Substitutions in a minibinder against a NADAR domain

The starting design is a 64-residue minibinder with three helices and an acidic tail, aimed at a NADAR domain-containing protein from Stanwilliamsviridae. All structures and binding effects here are computed, and only experiments could confirm them.

Target: MTNVIAKFDGDNFFLSNFYVSPMVFSGPSYLDGMELTFQTGEAAFQAAKVRSMTEATDPEKMDYLKSVADASTPKKAKDAGRAVKIDLEHWEAIKVKCMREVVFQKFQQNPELRVKLMETGHAMLVEGNTWGDKFWGRCEGKGFNILGAILMEVRGYWLWTAESNRRSFERDMG

Starting binder: MDKDFFEKMSKEDRELAKKIFKKMSEEQIKDLFYSFPSLRKQLKEAIEDLKENGGEEEEEEEER

Co-folded model of the target and the binder:
């Protein structure tokens, strides 16, 4: 109840979008027939901006997606995402859904991280930061912590799934 | 924490919420707080901060 993870560093760095957590994305989420691996949640999130490249051709979208997938650091992926031309109003309308999809896939595709997420139990998960992000995290005790809310949503899903599987197994053994 | 949370807010508070989320429509704001009811406390905090600052919002320049 009083347990709070107030920032995503140290043993809790796996909760950060900067943590190496390979994710494969394909199909209608990006471009049909394209499958790419993003090394971090940050890269996958910046890649989702392709959905808001409403004036771009398919080759331009493909070039953007490959540049983000090939970025050697999450900071370089973020810089690529800040530079790409997108319909900002469209992006603002979908970015939370995109982050929900990215965080879900991070833990869907990385079972060892899924276990660590579940081990946080019911702790409040807060992306504490010093760079002023009050939308995704909290800074100086203020902010919406939407990334933390998404992480807790995904944790709840996996805790529920684990309980359902245990009950199924017990019925089969009983 | 039902869907009428936003509708129960005063017109003034709804306008202040729009200033906080200035690139989102009222419907998108409603959907956000329906999806994440725990954020409603933070919204009320942010609105109270705006009221204490005479209705002026702080600019946020560092977004993902």
């Amino acid at each position: 109840m009083t347990n709070v993870i107030a920032k995503f560093d140290g043993d809790n760095f796996f909760l950060s979008n900067f943590y190496v957590s390979p994710m494969v994305f394909s199909g209608p989420s990006y471009l049909d027939g394209m499958e790419l691996t993003f090394q971090t949640g940050e890269a996958a999130f910046q890649a989702a901006k392709v959905r808001s490249m409403t004036e771009a051709t398919d080759p331009e979208k493909m070039d953007y997606l490959k540049s983000v997938a090939d970025a050697s650091t999450p900071k370089k992926a973020k810089d690529a995402g800040r530079a790409v031309k997108i319909d900002l109003e469209h992006w603002e309308a979908i970015k939370v859904k995109c982050m929900r999809e990215v965080v879900f896939q991070k833990f869907q595709q990385n079972p060892e991280l899924r276990v660590k997420l579940m081990e946080t139990g019911h702790a409040m998960l807060v992306e504490g930061n010093t760079w002023g992000d009050k939308f995704w995290g909290r800074c100086e005790g203020k902010g919406f912590n939407i990334l933390g809310a998404i992480l807790m949503e995904v944790r709840g899903y996996w805790l529920w799934t684990a309980e359902s599987n245990r009950r199924s197994f017990e019925r089969d053994m009983g | 924490m039902d869907k009428d949370f936003f509708e129960k807010m005063s017109k003034e508070d709804r306008e202040l919420a729009k200033k906080i989320f200035k690139k989102m429509s009222e419907e998108q704001i409603k959907d956000l707080f329906y999806s994440f009811p725990s954020l409603r406390k933070q919204l009320k905090e942010a609105i109270e901060d705006l009221k204490e600052n005479g209705g002026e919002e702080e600019e946020e320049e560092e977004e993902r």

The binder's helices gather around the target's Phe144 and Ile146, while its loop residue Phe36 lies against the target's Ala149 and Ile150. The tail ends with Arg64 paired to the target's Glu127. Each mutant is made from the best design so far, the incumbent, and compared with it.

How would glutamine 28 to threonine and serine 38 to glutamine, both in helices, change the interaction? Gln28 rests on the target's Ala93, and Ser38 has no steady partner. They are predicted to strengthen it, and this mutant becomes the incumbent. Thr28 grazes the target's Glu92 and Ala93, and Gln38 its Ala149. The binder's Met24 gains the target's Phe135 while its Leu39 loosens from Phe144, so the helices may simply settle differently.

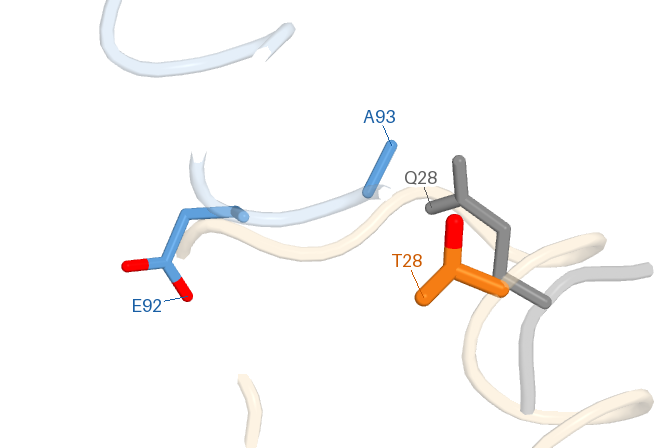
Glutamine 28 to threonine near the target's Glu92 and Ala93, with the old side chain gray, the new one orange and target residues blue. Each close-up shows one of several predicted models, with close polar atoms joined by dashes; the discussion ignores those that don't recur across predictions.

Could phenylalanine 33 to lysine and leucine 39 to tyrosine weaken the interaction? Phe33, in the second helix, meets the target's Phe144; Leu39, in the third, brushes Phe144 and Ile146. Yes, the predicted loss is large, and no reliable binding arrangement remains. A charge and a bulkier ring probably suit this hydrophobic patch poorly.

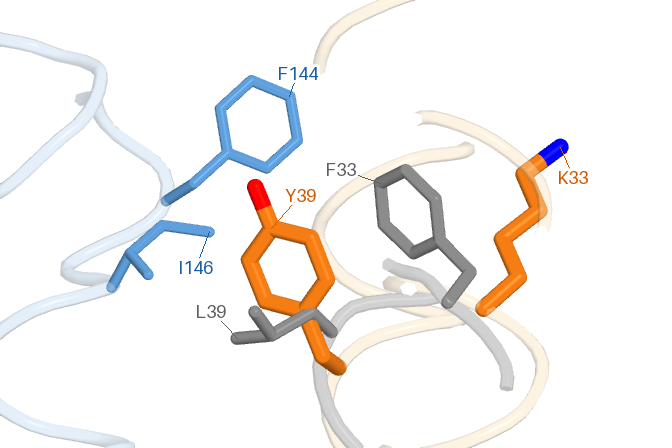
Leucine 39 to tyrosine and phenylalanine 33 to lysine, overlaid on the earlier pose by the target's Phe144 and Ile146.

Do lysine 30 to glutamate, phenylalanine 33 to leucine and arginine 64 to glutamate make a weaker binder? Lys30 has no steady partner, Phe33 meets the target's Phe144, and Arg64 bridges to its Glu42 and Glu127 while lying against Phe45 and Trp136. Yes, weaker in the prediction. Glu30 and Leu33 hold no lasting contact, and Glu64 only skims the target's Phe18, Lys78 and Trp131. Charge reversal at an acidic site and the lost ring could both contribute.

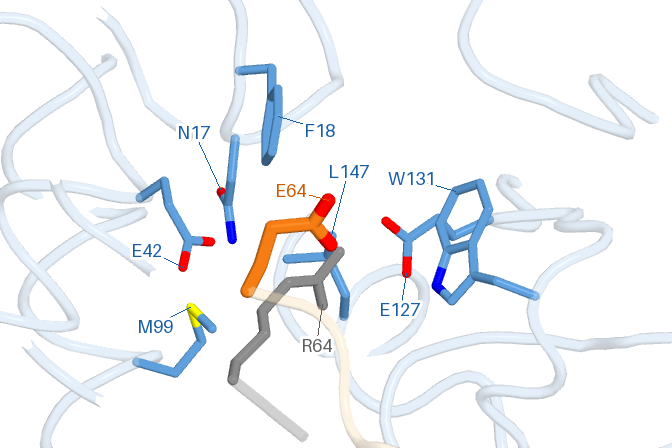
Arginine 64 to glutamate, with the old binder overlaid on the new pose, near the target's Glu42, Glu127 and Trp131.

Is glutamate 63 to asparagine one to keep, cut or shrug at? This tail glutamate sits near the like charge of the target's Glu92. Shrug; predicted binding is flat, and the incumbent stays. Asn63 hydrogen-bonds to the target's Lys78 and touches Trp131, without evident benefit.

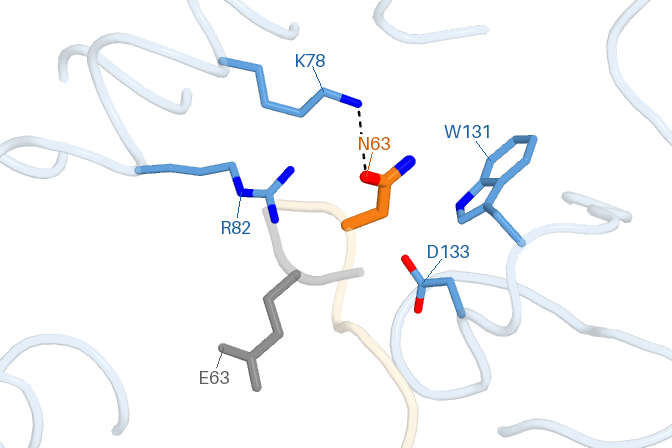
Glutamate 63 to asparagine among the target's Lys78, Arg82, Trp131 and Asp133.

Would phenylalanine 36 to glutamine, glutamine 38 to leucine and glutamate 62 to methionine improve on the incumbent? Phe36 covers the target's Arg100, Ala149 and Ile150, and Gln38 grazes Ala149. Glu62 bridges to the target's Lys78 and Arg82 and touches Trp131. No, the model shows a major setback and cannot place the binder convincingly. Losing either the hydrophobic cover or the salt bridges could be responsible.

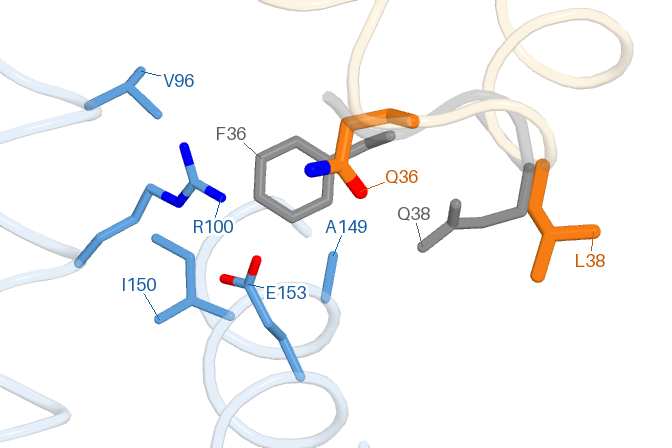
Phenylalanine 36 to glutamine and glutamine 38 to leucine, overlaid on the earlier pose near the target's Arg100, Ala149 and Ile150.

After phenylalanine 21 to methionine, aspartate 49 to tyrosine and arginine 64 to leucine, how well does the design bind? Phe21, in the first helix, contacts the target's Phe135 and Phe144. Asp49, in the third, pairs with the target's Lys142, and Arg64 with its Glu42 and Glu127. Far less well, by prediction, with no dependable fit. An aromatic contact and both charged anchors go at once, so the blame cannot be divided.

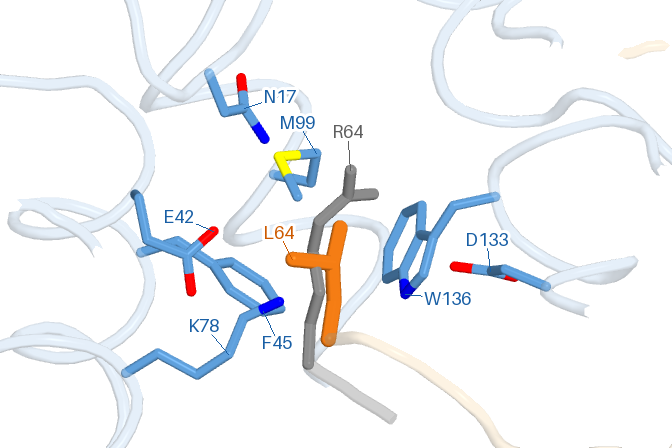
Arginine 64 to leucine near the target's Glu42, Phe45 and Trp136.

How would lysine 23 to glutamate and phenylalanine 36 to histidine change the interaction? These loop residues touch the target's Glu92 and its Arg100, Ala149 and Ile150, respectively. They are expected to weaken it greatly, leaving the placement uncertain. Glu23 would face a like charge, and histidine may be too polar for the surface Phe36 covers.

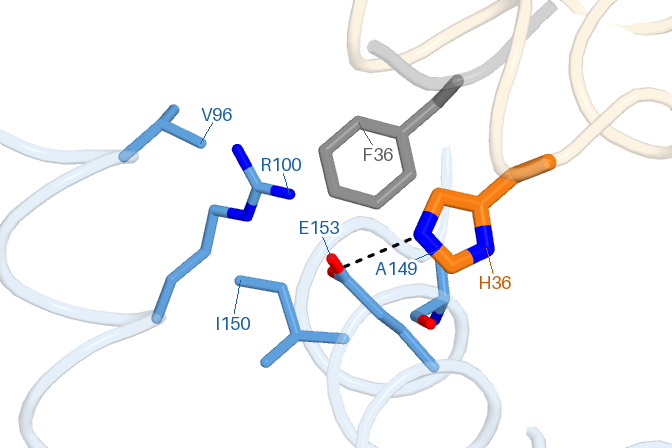
Phenylalanine 36 to histidine near the target's Val96, Arg100, Ala149, Ile150 and Glu153.

Could threonine 28 to methionine, leucine 32 to valine and glutamate 60 to arginine weaken the interaction? Thr28 grazes the target's Glu92 and Ala93, Leu32 nestles against its Val96 and Ile146, and Glu60 skims its loop from Gly132 to Lys134. Yes, severely in the model, which finds no convincing complex. Valine is shorter and less suited to a helix, so it may leave a gap, though the other substitutions could matter too.

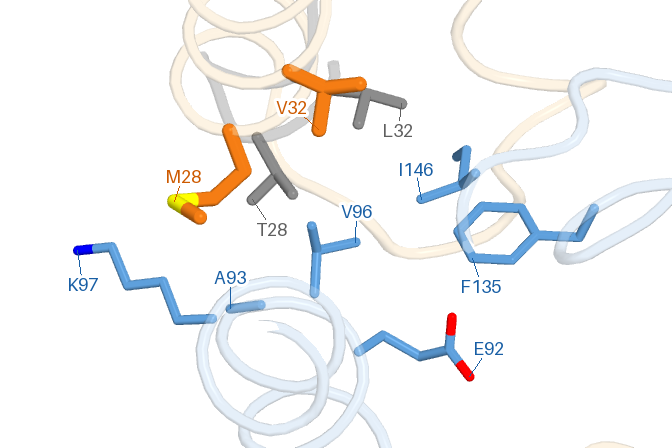
Leucine 32 to valine and threonine 28 to methionine near the target's Glu92, Ala93, Val96 and Ile146.

Do isoleucine 20 to leucine and glutamate 57 to lysine make a weaker binder? Ile20, in the first helix, touches the target's Phe144, while Glu57 in the tail has no regular partner. No, computed binding is about unchanged, and the incumbent stands. Neither new residue keeps a contact, though the binder's Glu61 settles against the target's Trp131. The Ile20 contact seems dispensable.

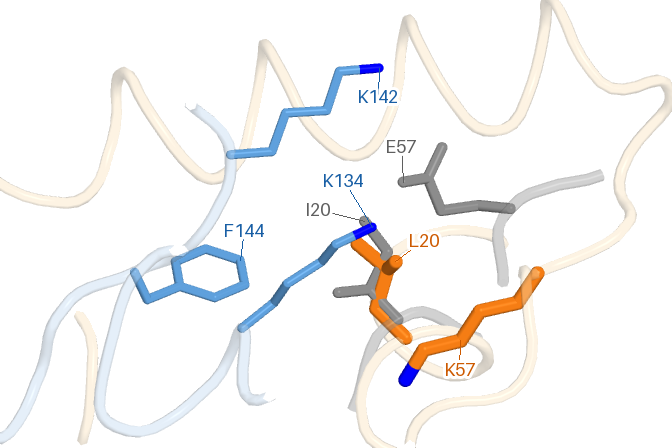
Isoleucine 20 to leucine and glutamate 57 to lysine, with the target's Lys134, Lys142 and Phe144.

What is the call on glutamate 61 to phenylalanine? Glu61 brushes the target's Trp131 and Gly132. Indifferent; predicted binding is level, so it is not retained. Phe61 lies against the target's Lys134 and Phe135, and the binder's Arg64 adds a backbone hydrogen bond to the target's Lys49, yet these contacts bring no clear gain.

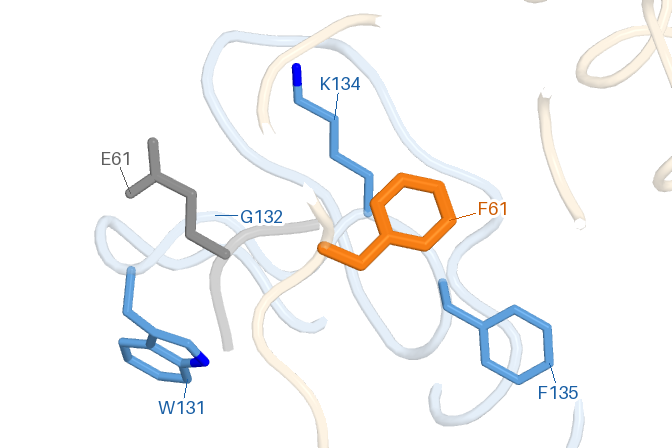
Glutamate 61 to phenylalanine beside the target's Trp131, Gly132, Lys134 and Phe135.

Would phenylalanine 21 to tyrosine, phenylalanine 36 to leucine and glutamate 60 to leucine improve on the incumbent? Phe21 meets the target's Phe135 and Phe144, Phe36 its Arg100, Ala149 and Ile150, and Glu60 lightly touches its loop around Asp133. No, this is a steep predicted setback, without a trustworthy binding position. Even conservative replacements may disturb closely fitted rings, although no single cause is isolated.

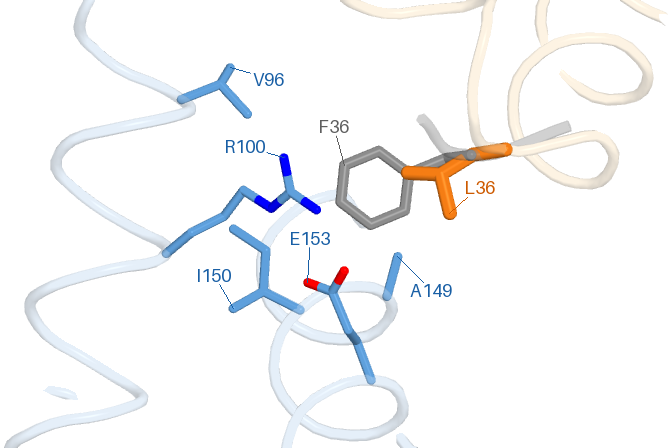
Phenylalanine 36 to leucine, overlaid on the earlier pose near the target's Arg100, Ala149 and Ile150.

After phenylalanine 21 to tyrosine and phenylalanine 33 to leucine, how well does the design bind? Both rings contact the target's Phe144, and Phe21 also reaches Phe135. Much less well, the model suggests, and it settles on no firm arrangement. An earlier mutant with Leu33 still docked, which casts suspicion on burying the hydroxyl of Tyr21, or on the pair together.

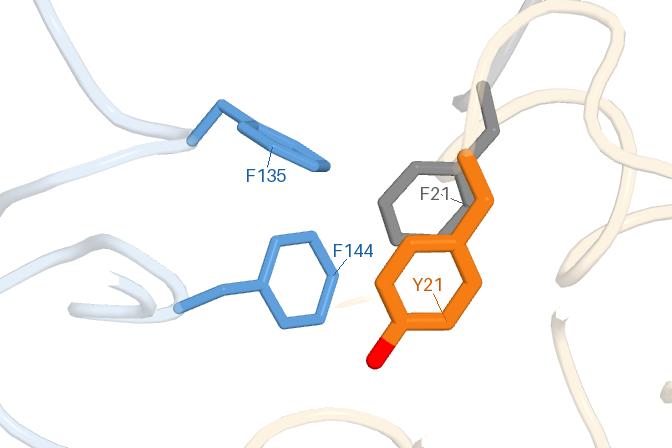
Phenylalanine 21 to tyrosine beside the target's Phe135 and Phe144.

How would serine 35 to threonine change the interaction? Ser35, in the second helix, just reaches the target's Arg100. It is predicted to strengthen it, and this mutant becomes the incumbent. Thr35 touches Arg100 just as lightly, and the binder's distant Glu61 now rests on the target's Trp131. The local contacts do not explain the gain.

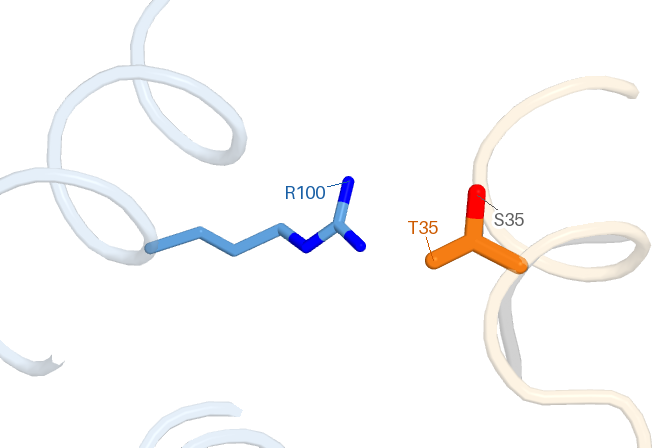
Serine 35 to threonine beside the target's Arg100.

Could glutamate 61 to phenylalanine weaken this new incumbent, in which Glu61 rests on the target's Trp131? Unlikely; predicted binding stays similar, and the substitution is set aside. Phe61 now only grazes the target's Gly132, suggesting that the ring has no fixed seat in this tail.

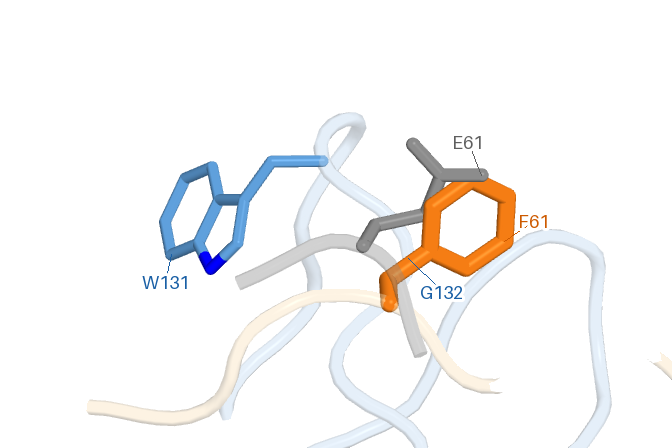
Glutamate 61 to phenylalanine near the target's Trp131 and Gly132.

Do leucine 32 to isoleucine, phenylalanine 36 to valine and alanine 46 to histidine make a weaker binder? Leu32 contacts the target's Val96 and Ile146, Phe36 its Ala149, Ile150 and Glu153, and Ala46, in the third helix, brushes its Phe144. Yes, far weaker by prediction, with no credible docking. Valine may cover too little, isoleucine may fit differently, and histidine may crowd the target's ring.

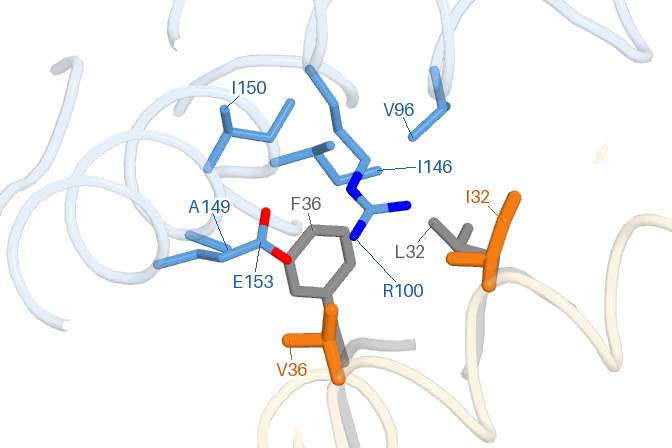
Phenylalanine 36 to valine and leucine 32 to isoleucine, overlaid on the earlier pose near the target's Val96, Ile146, Ala149 and Ile150.

What is the call on glutamate 61 to phenylalanine, glutamate 62 to aspartate and glutamate 63 to asparagine together? Glu61 rests on the target's Trp131, Glu62 pairs with its Lys78, and Glu63 sits near its Glu92. Keep; predicted binding improves, making this the incumbent. Phe61 forms backbone-to-backbone hydrogen bonds with the target's Lys134 and Phe135 and reaches Phe144. Asp62 bridges to the target's Lys95 and hydrogen-bonds to Trp136, despite the nearby negative charges of Glu92 and Asp133. Asn63 hydrogen-bonds to the target's Lys78, Arg82 and Asp133, largely through backbone atoms. Phe61 and Asn63 were each neutral alone, so the gain may come from Asp62 or from all three seating the tail together.

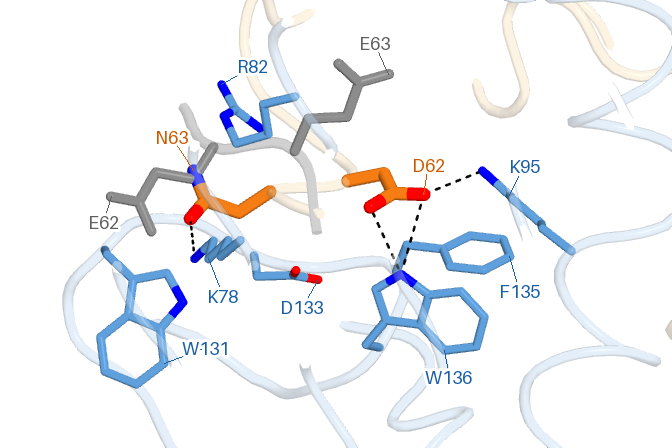
Glutamate 63 to asparagine and glutamate 62 to aspartate among the target's Lys78, Arg82, Lys95, Asp133 and Trp136.

Would glutamate 60 to serine improve on the incumbent? Glu60 now forms a salt bridge with the target's Arg82. No, it is a lateral change in the prediction, and Glu60 stays. Ser60 skims the target's Trp131 and Gly132, and the binder's Asn63 loses a hydrogen bond to the target's Lys78. Both lost interactions appear to be worth little.

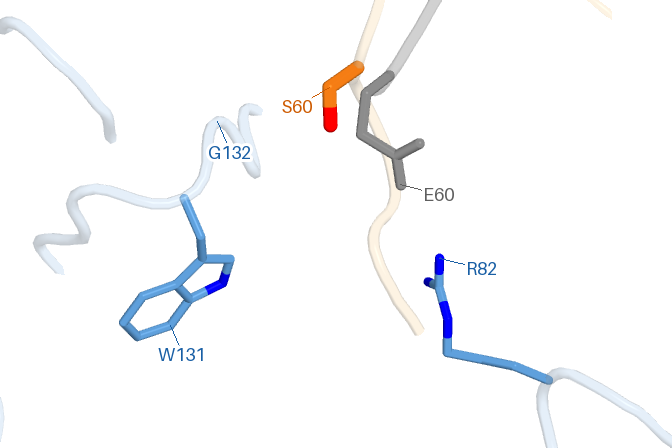
Glutamate 60 to serine near the target's Arg82, Trp131 and Gly132.

The best design overall carries Thr28, Thr35, Gln38, Phe61, Asp62 and Asn63. It is predicted to bind far better than the start, with a confidently modelled interface.

Final binder: MDKDFFEKMSKEDRELAKKIFKKMSEETIKDLFYTFPQLRKQLKEAIEDLKENGGEEEEEFDNR

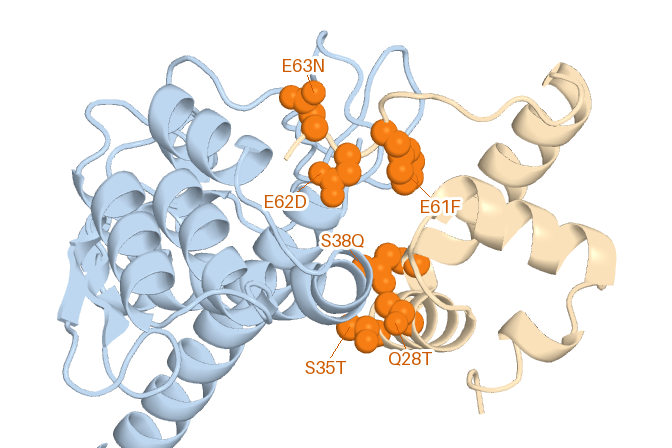
The final complex, with the target pale blue, the binder pale orange and side chains that differ from the start as orange spheres.

The predictions favor a hydrophobic core: the binder's Phe21 and Phe33 against the target's Phe144, Leu32 against its Val96 and Ile146, and Phe36 over its Ala149 and Ile150. Every mutant altering one of these fared worse, though always with other substitutions present. They also favor keeping the binder's Asp49 opposite the target's Lys142, and its Arg64 by the target's Glu42 and Glu127. In the tail, Phe61, Asp62 and Asn63 are favored as a set along the target's loop from Trp131 to Trp136, and at the edges Thr35 and the pair Thr28 and Gln38. Binder positions 20, 57 and 60 show some tolerance. The changes to avoid, on these predictions, are smaller, reshaped or more polar side chains in the core and loss of the terminal positive charge.